User: One arginine stands out on this target: a positive charge on a helix, right beside greasy isoleucine and leucine side chains. The target is a response regulator transcription factor from Bacteroidota, and the binder is a 66-residue minibinder.
Target sequence: MNEPQITVALADDHTILREGLIRIISNFPGVVVVADANDGKALVDRIGKLETLPDIVLIDVNMPTMDGYTTARELKRRWPELRILALSMYEHEENIIKMLRSGANGYVLKNIKPAELQNAIRHLKYNEFYYSDIVTGRLLNMVYQEEDTEPLTDRELEFLKYCCMEKTYKEIAELMHLSPRTIDGYRDALFKKLNITSRVGLAIFAIRIGAHVV
Starting binder: MSEAELRARFLRNLIDRLRRKKARLEDRIARNGGSDQSEDDAVLVQVLEFVIPKTERELEAAERAQ

Predicted starting complex, target first:
């Protein structure tokens, strides 16, 4: 009872999910939910009635009446210091960028585990930004795309995933239904495209961009 | 070369590439300010400002392991 409280407000149009999130978040040590709403407009109004601003606002991106993008913009217009964590089903770069442009300080996917959500909330209390590893990987793929270079293909990403495993290139070829010569081609092309000189480098890069998923 | 040495070399190269990309995006924003592309570029710069220090800490850890 002598720890500083992290205060959270949240909006989600799905009542069962919203109530479940409140229970999960309320069980985090030192975290309390101070407001919730089923849409963005109601959330903005409720935050405006609080004596002090919440530390973190958790916003579902896909709300029907006032969507998460509009809600984030309005919150930042009224309270520029407010820290906004987007919670979304969407992992495509366009959706992530749009939410960040709207003022979100962090973006996590709705399948986030409770321990990671706790870490995100605590991180945003003391730091301006938080991105999950998957979200970081999606955005970094855009950063690596030069105007005159090709993006990483699905086959290249699959190859990179296997490079993280204890498998020989021959075994990778078998898993991908490709010849060993074709796998050598993927390796050599990725060495050149990514300016990497070893399989260890490919594995580290794959982990960095989230290509190695459980 | 040890695994720690290979990791450190990779991370140094990665940091250098990320810094150069950030600089290119910042220059493009200065040339094209106010456009939708410029706003997307600003978000990517913000992401790089998050990622570069994280990668620098990983490099420091890899260098200590050498």
């Amino acid at each position: 009872m002598n720890e500083p409280q992290i205060t959270v407000a949240l909006a989600d149009d799905h009542t069962i999910l919203r109530e479940g999130l409140i229970r999960i978040i309320s069980n985090f040590p030192g975290v309390v939910v101070v407001a919730d709403a089923n849409d963005g407009k109601a959330l903005v109004d409720r935050i405006g009635k609080l004596e002090t601003l919440p530390d973190i606002v958790l916003i579902d991106v896909n709300m029907p009446t006032m969507d998460g993008y509009t809600t984030a913009r309005e919150l930042k217009r009224r309270w520029p210091e407010l820290r906004i964590l987007a919670l979304s089903m969407y992992e495509h770069e366009e959706n992530i960028i749009k939410m960040l442009r709207s003022g979100a300080n962090g973006y996590v996917l709705k399948n986030i585990k409770p321990a990671e959500l706790q870490n995100a909330i605590r991180h945003l209390k003391y730091n301006e930004f938080y991105y999950s590893d998957i979200v970081t990987g999606r955005l970094l793929n855009m950063v690596y795309q030069e105007e005159d270079t090709e993006p990483l293909t699905d086959r290249e990403l699959e190859f990179l995933k296997y490079c993280c495993m204890e498998k020989t290139y021959k075994e990778i070829a078998e898993l991908m239904h490709l010849s060993p010569r074709t796998i050598d081609g993927y390796r050599d092309a990725l060495f050149k495209k990514l300016n990497i000189t070893s399989r260890v480098g490919l594995a580290i890069f794959a982990i960095r961009i989230g290509a190695h998923v459980v | 070369m040890s695994e720690a040495e290979l990791r450190a070399r990779f991370l140094r190269n990665l940091i250098d590439r990320l810094r150069r990309k950030k600089a290119r995006l910042e220059d493009r924003i200065a040339r094209n300010g106010g456009s939708d592309q410029s706003e997307d570029d600003a978000v990517l710069v913000q992401v790089l400002e998050f990622v570069i220090p994280k990668t620098e800490r990983e490099l420091e850890a890899a260098e200590r392991a050498q």
The arginine is the target's Arg101. How does the starting design meet it and its surroundings?

Reply: With two helices. On helix 2, the binder's Asp36, Glu39 and Asp40 form salt bridges with the target's Arg101, while Val43 packs against its Ile97, Leu100 and Arg101. Further along, Phe50 meets the target's Phe129, Tyr130 and Tyr131. On helix 1, Phe10 covers the target's Ile196, Ile204 and Phe205, and Lys21, Arg24 and Arg28 pair with its Glu146 and Glu147. Every structure and every binding effect discussed here comes from computation, not from an experiment, so whether any design truly binds is unknown.

User: Start with helix 1. What if a candidate carries two swaps, Phe10 to Gln and Leu11 to Gln?

Reply: The pair is predicted to be harmless, neither gain nor loss, so the starting design stays the incumbent. Phe10 gives up its packing on the target's Ile196, Ile204 and Phe205. Gln10 instead hydrogen-bonds to the target's Thr197 and rests on Gly201, while Gln11 gains packing on Ile204. The new polar contact may offset the lost greasy one.

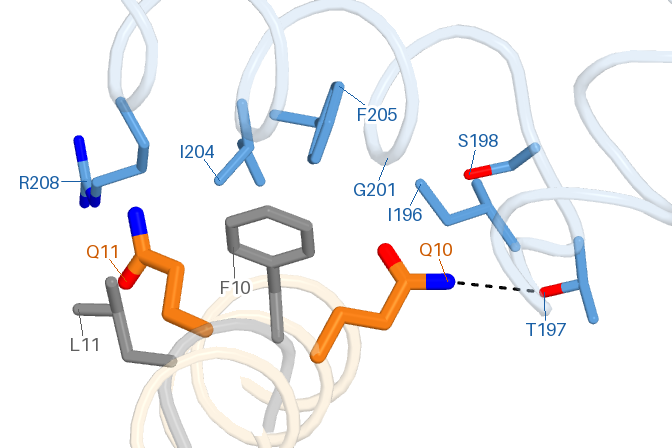
Phe10 to Gln and Leu11 to Gln, old side chains gray and new ones orange, near the target's Ile196, Thr197, Gly201 and Ile204 in blue. These views use one predicted model apiece and draw its polar contacts as dashes; the text follows the consensus of the predictions, so the two can differ.

User: Next, three swaps together: Arg7 to Trp, Gln46 to Leu and Phe50 to Ile. Does the extra grease pay?

Reply: This candidate is predicted to bind more weakly than the incumbent, which is kept. In the incumbent, Arg7 packs on the target's Ile204, Gln46 packs on Phe129 and hydrogen-bonds to Tyr131, and Phe50 lies among Phe129, Tyr130 and Tyr131. The prediction is unsure where the changed binder sits, so its new contacts can't be read. One plausible factor is that isoleucine lacks the aromatic ring Phe50 offers to those aromatic neighbors.

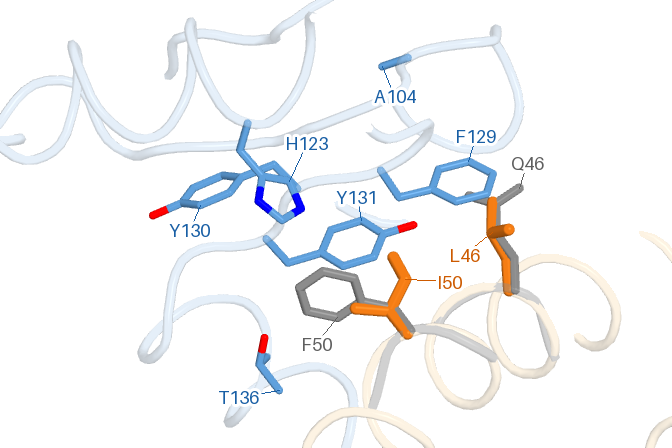
Phe50 to Ile and Gln46 to Leu, laid onto the earlier design's pose, near the target's Phe129, Tyr130 and Tyr131.

User: Then helix 2 alone: Val43 to Glu with Gln46 to Ala. Could a glutamate at 43 exploit Arg101?

Reply: It is a poorer predicted binder, and the incumbent remains. Val43 touches the target's Ile97 and Leu100 as well as Arg101, and Gln46 supplies packing on Phe129 plus a hydrogen bond to Tyr131. No trustworthy placement emerges for the new side chains. Perhaps a charge at 43 suits Arg101 but not the greasy pair next to it; the alanine, too small to replace glutamine's contacts, may share the blame.

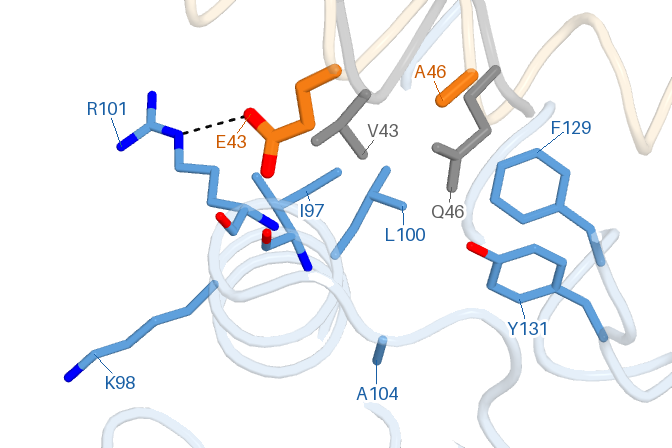
Val43 to Glu and Gln46 to Ala, near the target's Ile97, Leu100, Arg101, Phe129 and Tyr131.

User: What about removing acids from both ends of helix 2, Asp36 to Thr and Glu58 to Phe?

Reply: The double swap is predicted to be harmful, so it is not carried forward. Asp36 has a salt bridge with the target's Arg101, and Glu58 has one with its Arg208. Neither threonine nor phenylalanine carries the negative charge needed to keep them, which probably matters, though the pair can't be separated and the modelled pose is too uncertain to show what replaces them.

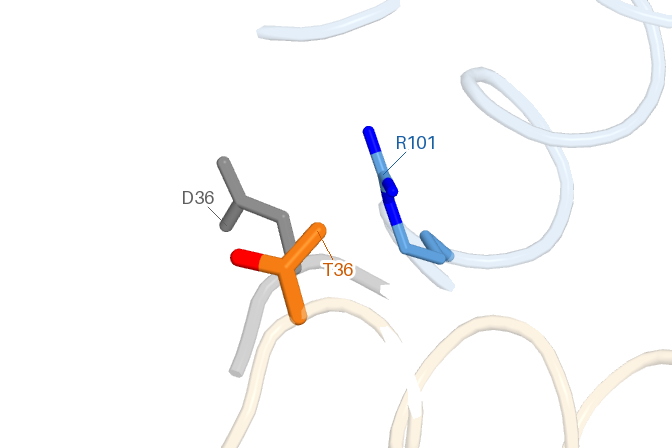
Asp36 to Thr, near the target's Arg101.

User: Now greasy for greasy: Val43 to Phe and Phe50 to Met.

Reply: Here too the candidate is expected to be a weaker binder than the incumbent, which is unchanged. Val43 fits against the target's Ile97, Leu100 and Arg101; Phe50 packs on Phe129, Tyr130 and Tyr131. The placement of both replacements is unreliable. Methionine stays greasy but loses the ring, which may count at 50, while phenylalanine's extra bulk at 43 can't be judged separately.

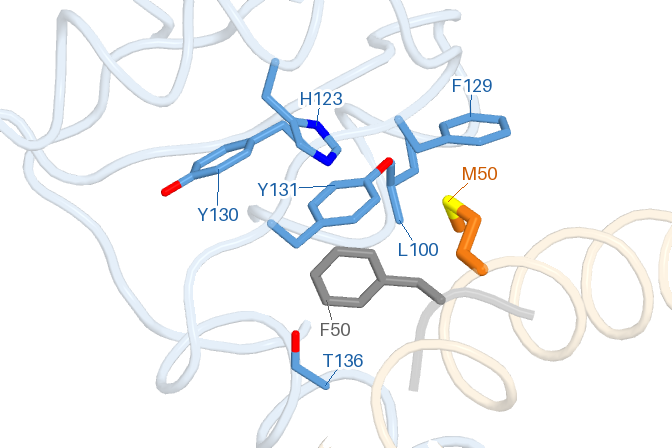
Phe50 to Met, near the target's Phe129, Tyr130 and Tyr131.

User: And if the ring at 50 stays, with Phe50 to Tyr alongside Leu44 to Phe?

Reply: That candidate is computed to be neutral, level with the incumbent, and is not adopted. Tyr50 keeps all three of Phe50's aromatic neighbors on the target and adds a hydrogen bond to the backbone of Tyr131. Leu44 packs on the target's Val143, whereas Phe44 shifts to Ile97 and Met142. Keeping an aromatic ring at 50 is likely part of why nothing is lost.

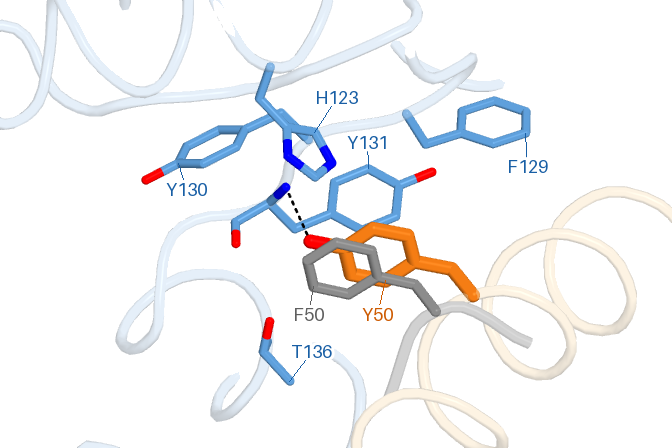
Phe50 to Tyr, near the target's Phe129, Tyr130 and Tyr131.

User: Try one swap on each helix: Arg17 to Tyr and Val43 to Asp.

Reply: The swaps are computed to be unfavorable, and the incumbent holds its place. Arg17 packs on the target's Tyr144, and Val43 on Ile97, Leu100 and Arg101. The model doesn't commit to a position for either newcomer. Aspartate, like glutamate, brings a charge to a largely greasy spot, a reasonable suspect, but the tyrosine could contribute as well.

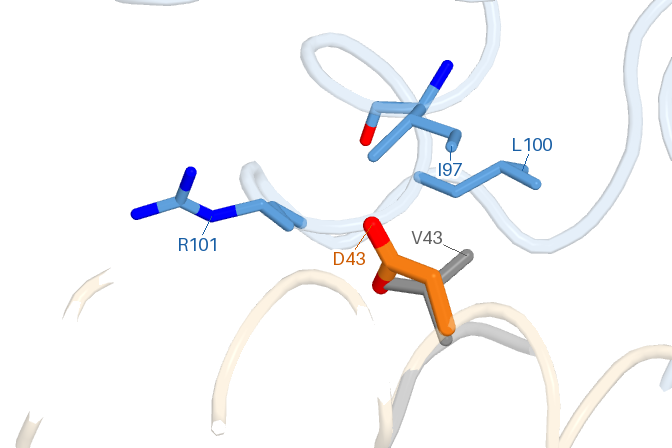
Val43 to Asp, laid onto the earlier design's pose, near the target's Ile97, Leu100 and Arg101.

User: Consider three swaps at once: Leu18 to Arg, Val51 to Pro and Thr55 to Ile.

Reply: Together they make a poorer predicted binder, so none is kept. Leu18 only grazes the target's Leu140 and Val143, Val51 packs on Leu140, and Thr55 is at the edge of Arg208. The new arrangement is not predicted with confidence. Proline disrupts helices, and 51 lies within helix 2, so it is the likeliest culprit, though not a proven one.

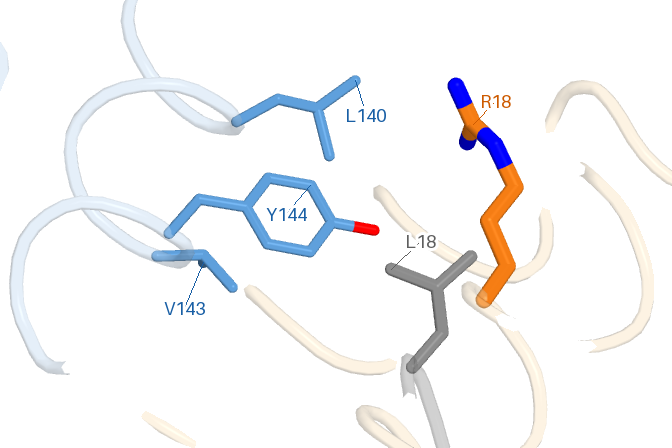
Leu18 to Arg, near the target's Leu140, Val143 and Tyr144.

User: Another triple: Arg17 to Lys, Gln46 to Met and Leu48 to Lys. The first keeps its charge.

Reply: Even so, the candidate is predicted to bind more weakly, and the incumbent stays. It gives up Arg17's packing on the target's Tyr144, Gln46's packing on Phe129 and hydrogen bond to Tyr131, and Leu48's packing on Val143, with no dependable pose to reveal substitutes. Lysine at 48 may be costly because it sets a charge against greasy Val143.

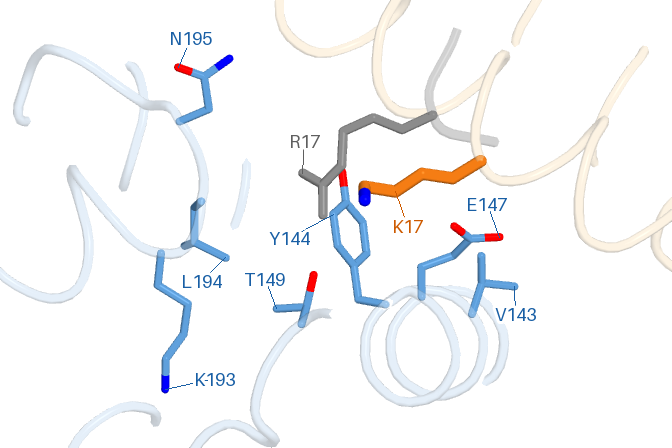
Arg17 to Lys, near the target's Val143, Tyr144, Glu147 and Asn195.

User: Suppose the helices gain aromatics: Leu18 to Tyr and Val47 to Phe, plus Leu6 to Gln.

Reply: This candidate is predicted to bind more tightly and becomes the incumbent, carrying Gln6, Tyr18 and Phe47. Val47 packs on the target's Tyr131 and Leu139; Phe47 also reaches Thr136 and Leu140. Tyr18 now packs on Leu140, while residue 6 stays marginal, near Val200. There are costs: Asp36 loses its salt bridge with Arg101, Phe50 its contact with Tyr130, and Val51 its contact with Leu140. The wider greasy contact at 47 probably helps, but the three swaps aren't separated.

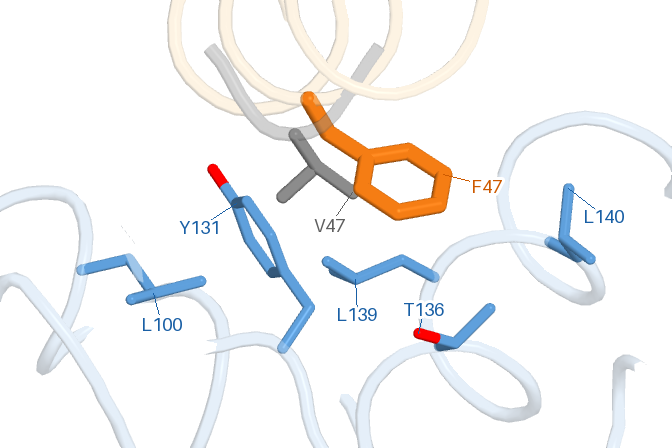
Val47 to Phe, near the target's Tyr131, Thr136, Leu139 and Leu140.

User: On that new background, what do Arg17 to Ile, Arg20 to Gln and Phe47 to Arg do?

Reply: They are predicted to be very harmful, and the incumbent is retained. Phe47 is surrounded by the target's Tyr131, Thr136, Leu139 and Leu140. Arg17 now packs on Tyr144 and Asn195, bridges to Glu147 and hydrogen-bonds to the backbone of Leu194; Arg20 has no lasting contact. The altered complex has no reliable pose. A positive charge in the greasy pocket at 47 is a likely problem, alongside the loss of Arg17's polar ties.

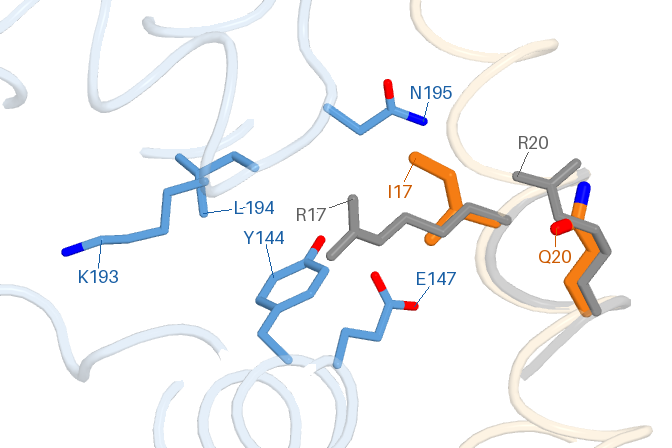
Arg17 to Ile and Arg20 to Gln, laid onto the earlier design's pose, near the target's Tyr144, Glu147, Leu194 and Asn195.

User: Would Asp40 to Phe, together with Arg28 to Asn, make better use of the grease near Arg101?

Reply: No, it is expected to be a weaker binder than the incumbent, which remains. Phe40 keeps Asp40's packing on the target's Ile97 and adds Met142, but the salt bridge with Arg101 goes. Asn28 loses Arg28's salt bridge with Glu146 and finds no stable partner. Asp36 regains its bridge to Arg101, Gln46 its hydrogen bond to Tyr131 and Phe50 its packing on Phe129, yet these don't rescue the prediction. Losing two charged pairs may outweigh them.

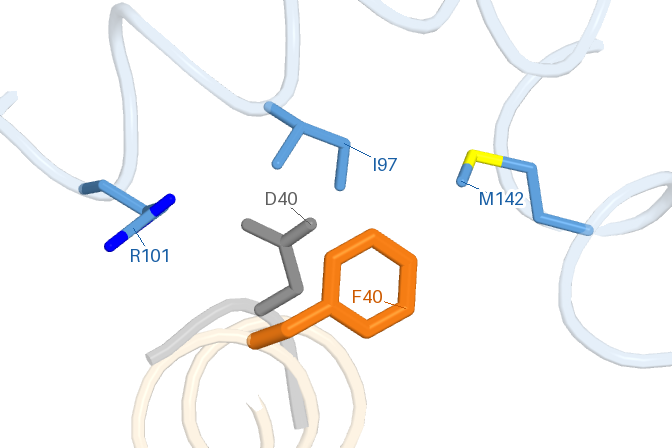
Asp40 to Phe, near the target's Ile97, Arg101 and Met142.

User: Two charged residues could go at once: Arg17 to Thr and Glu39 to Leu.

Reply: The combination is a better predicted binder, so Thr17 and Leu39 join the incumbent. Thr17 holds on to the target's Tyr144 and hydrogen-bonds to Asn195, but gives up Arg17's bridge to Glu147 and hydrogen bond to the Leu194 backbone. Leu39 still packs on Arg101 without Glu39's salt bridge. Lys21 gains packing on Tyr144 and Leu44 on Val143, while Arg24 loses its bridge to Glu147. With several charged ties gone, the contacts don't fully explain the gain.

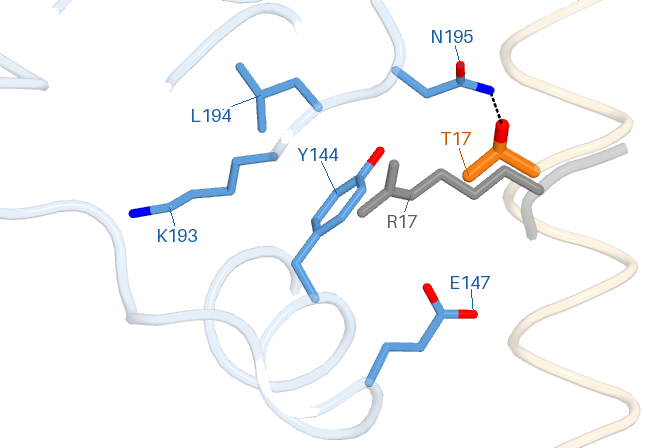
Arg17 to Thr, near the target's Tyr144, Glu147, Leu194 and Asn195.

User: Staying on helix 1, how do Asn13 to Gln and Lys21 to His fare?

Reply: They are computed to be favorable, and both are carried forward. Lys21 packs on the target's Val143, Tyr144 and Glu147 and bridges to Glu147. His21 drops the Glu147 contacts, keeps the other two and hydrogen-bonds to the backbone of Val143. Nearby, Arg20 gains a salt bridge with Glu146, and Arg24 gains packing there plus its own hydrogen bond to the Val143 backbone. Residue 13 makes only a fleeting contact either way. The added polar ties plausibly repay the lost bridge.

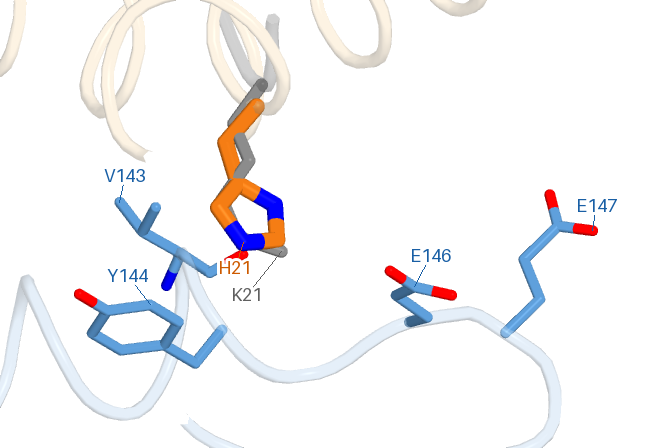
Lys21 to His, near the target's Val143, Tyr144, Glu146 and Glu147.

User: From there, take Leu11 to Tyr and Arg24 to Phe.

Reply: This candidate is predicted to bind more weakly, leaving the incumbent in place. Phe24 packs on the target's Glu146 and Glu147 but can't keep Arg24's hydrogen bond to the Val143 backbone. Tyr11 gains packing on Ile204, where Leu11 has only a faint contact with Arg208. Elsewhere Arg7 and Phe10 gain packing and His21 reaches Glu147, but Arg20's bridge to Glu146, His21's bond to Val143 and Thr17's packing on Tyr144 vanish. A greasy ring beside two acids is probably a poor trade for a positive charge.

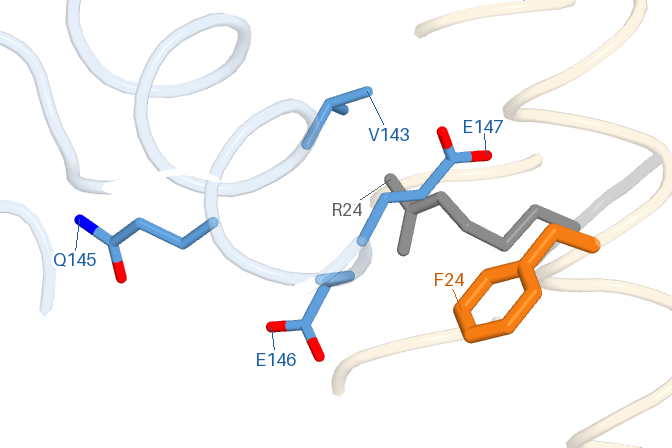
Arg24 to Phe, near the target's Val143, Glu146 and Glu147.

User: Does Arg24 to Phe do any better paired with Asp40 to Thr?

Reply: It does not: the pair is predicted to be far weaker than the incumbent, which survives. Phe24 again trades the Val143 hydrogen bond for packing on the target's two glutamates. Thr40 keeps Ile97 and hydrogen-bonds to Arg101, but has no charge for a salt bridge. Arg20 loses its bridge to Glu146 and Leu44 its packing on Ile97 and Leu139, despite a new Arg28 bridge to Glu146 and new His21 contacts with Glu147. The missing charge at 40 may add to the damage.

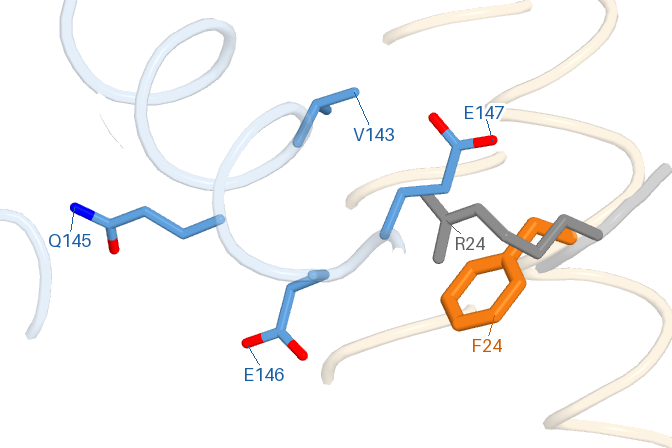
Arg24 to Phe, in the candidate with Asp40 to Thr, near the target's Val143, Glu146 and Glu147.

User: What about Arg7 to Ala and Arg9 to Gln, near the start of helix 1?

Reply: The candidate is a poorer predicted binder, and the incumbent is kept. Neither arginine has a lasting contact with the target; Ala7 only brushes Val200 and Ile204, and Gln9 touches nothing steadily. The visible losses lie elsewhere: Arg20's bridge to Glu146 and His21's hydrogen bond to the Val143 backbone. Gln6 gains packing on Val200, and His21 and Arg24 on Glu147. Contacts at the swapped positions themselves don't explain the drop.

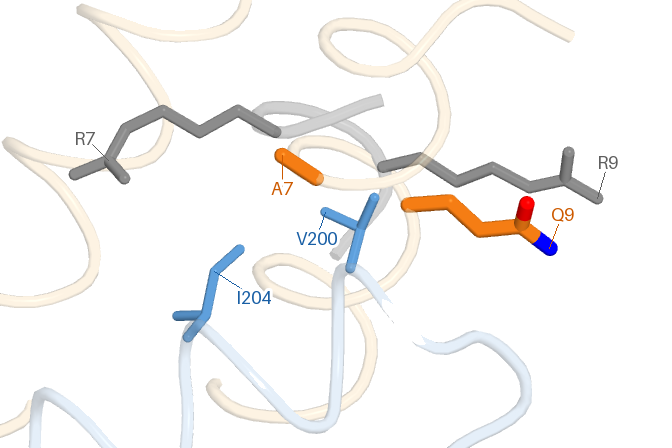
Arg7 to Ala and Arg9 to Gln, near the target's Val200 and Ile204.

User: And Arg24 to Phe with Gln46 to Asn?

Reply: That is computed to be unfavorable, so the incumbent is unchanged. Asn46 still packs on the target's Phe129, as Gln46 does. Phe24 gains Glu147 but loses the hydrogen bond to Val143's backbone; Arg20's bridge to Glu146, His21's bond to Val143 and Thr17's packing on Tyr144 go too. New packing by Arg7, His21 and Leu25 doesn't compensate. With 46 still in contact, the lost polar ties around 24 look the likelier cause.

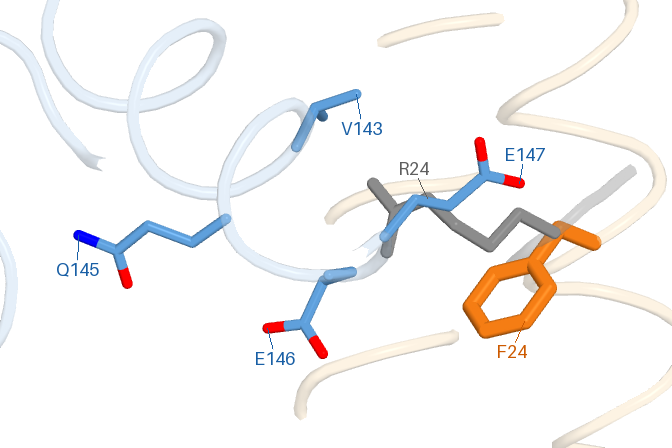
Arg24 to Phe, in the candidate with Gln46 to Asn, near the target's Val143, Glu146 and Glu147.

User: Which design is best overall, and what does this target want from a binder?

Reply: The best is the incumbent that gained Gln13 and His21, on top of Gln6, Tyr18, Phe47, Thr17 and Leu39. It is predicted to bind far more tightly than the starting design.
Final binder: MSEAEQRARFLRQLIDTYRRHKARLEDRIARNGGSDQSLDDAVLVQFLEFVIPKTERELEAAERAQ

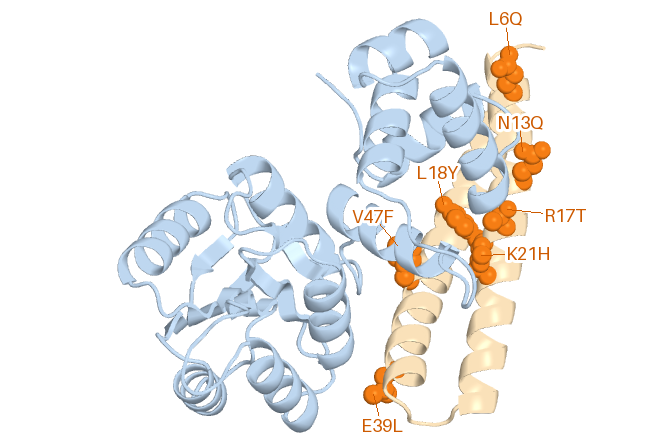
The whole final complex, target pale blue and binder pale orange, with the side chains that differ from the start as orange spheres.

On helix 2, the predictions favor a greasy core. Keep valine at 43, against the target's Ile97 and Leu100: candidates with an acid or phenylalanine there all fare worse, though always alongside other swaps. Phenylalanine at 47 suits the pocket of Tyr131, Thr136, Leu139 and Leu140, and arginine there appears in a much weaker candidate. Position 50 seems to want an aromatic ring, position 44 a greasy side chain, and 46 is best left as glutamine. Aspartate at 40 is worth keeping for Arg101, and glutamate at 58 for Arg208.

On helix 1, the predictions favor polar and positive side chains facing the target's Val143 backbone, Glu146 and Glu147: arginine at 20, 24 and 28, with histidine at 21. Arg24 to Phe accompanies a loss in all three of its candidates. Threonine at 17 and tyrosine at 18 belong to improved candidates, but their separate shares are unknown. Position 10 looks more tolerant, since glutamine there, tested with a second swap, costs nothing.

Avoid charges in the greasy patches at 43, 47 and 48, proline within helix 2, and trading away the arginine at 24 for grease. Where swaps arrive together, treat these as leads to test one at a time.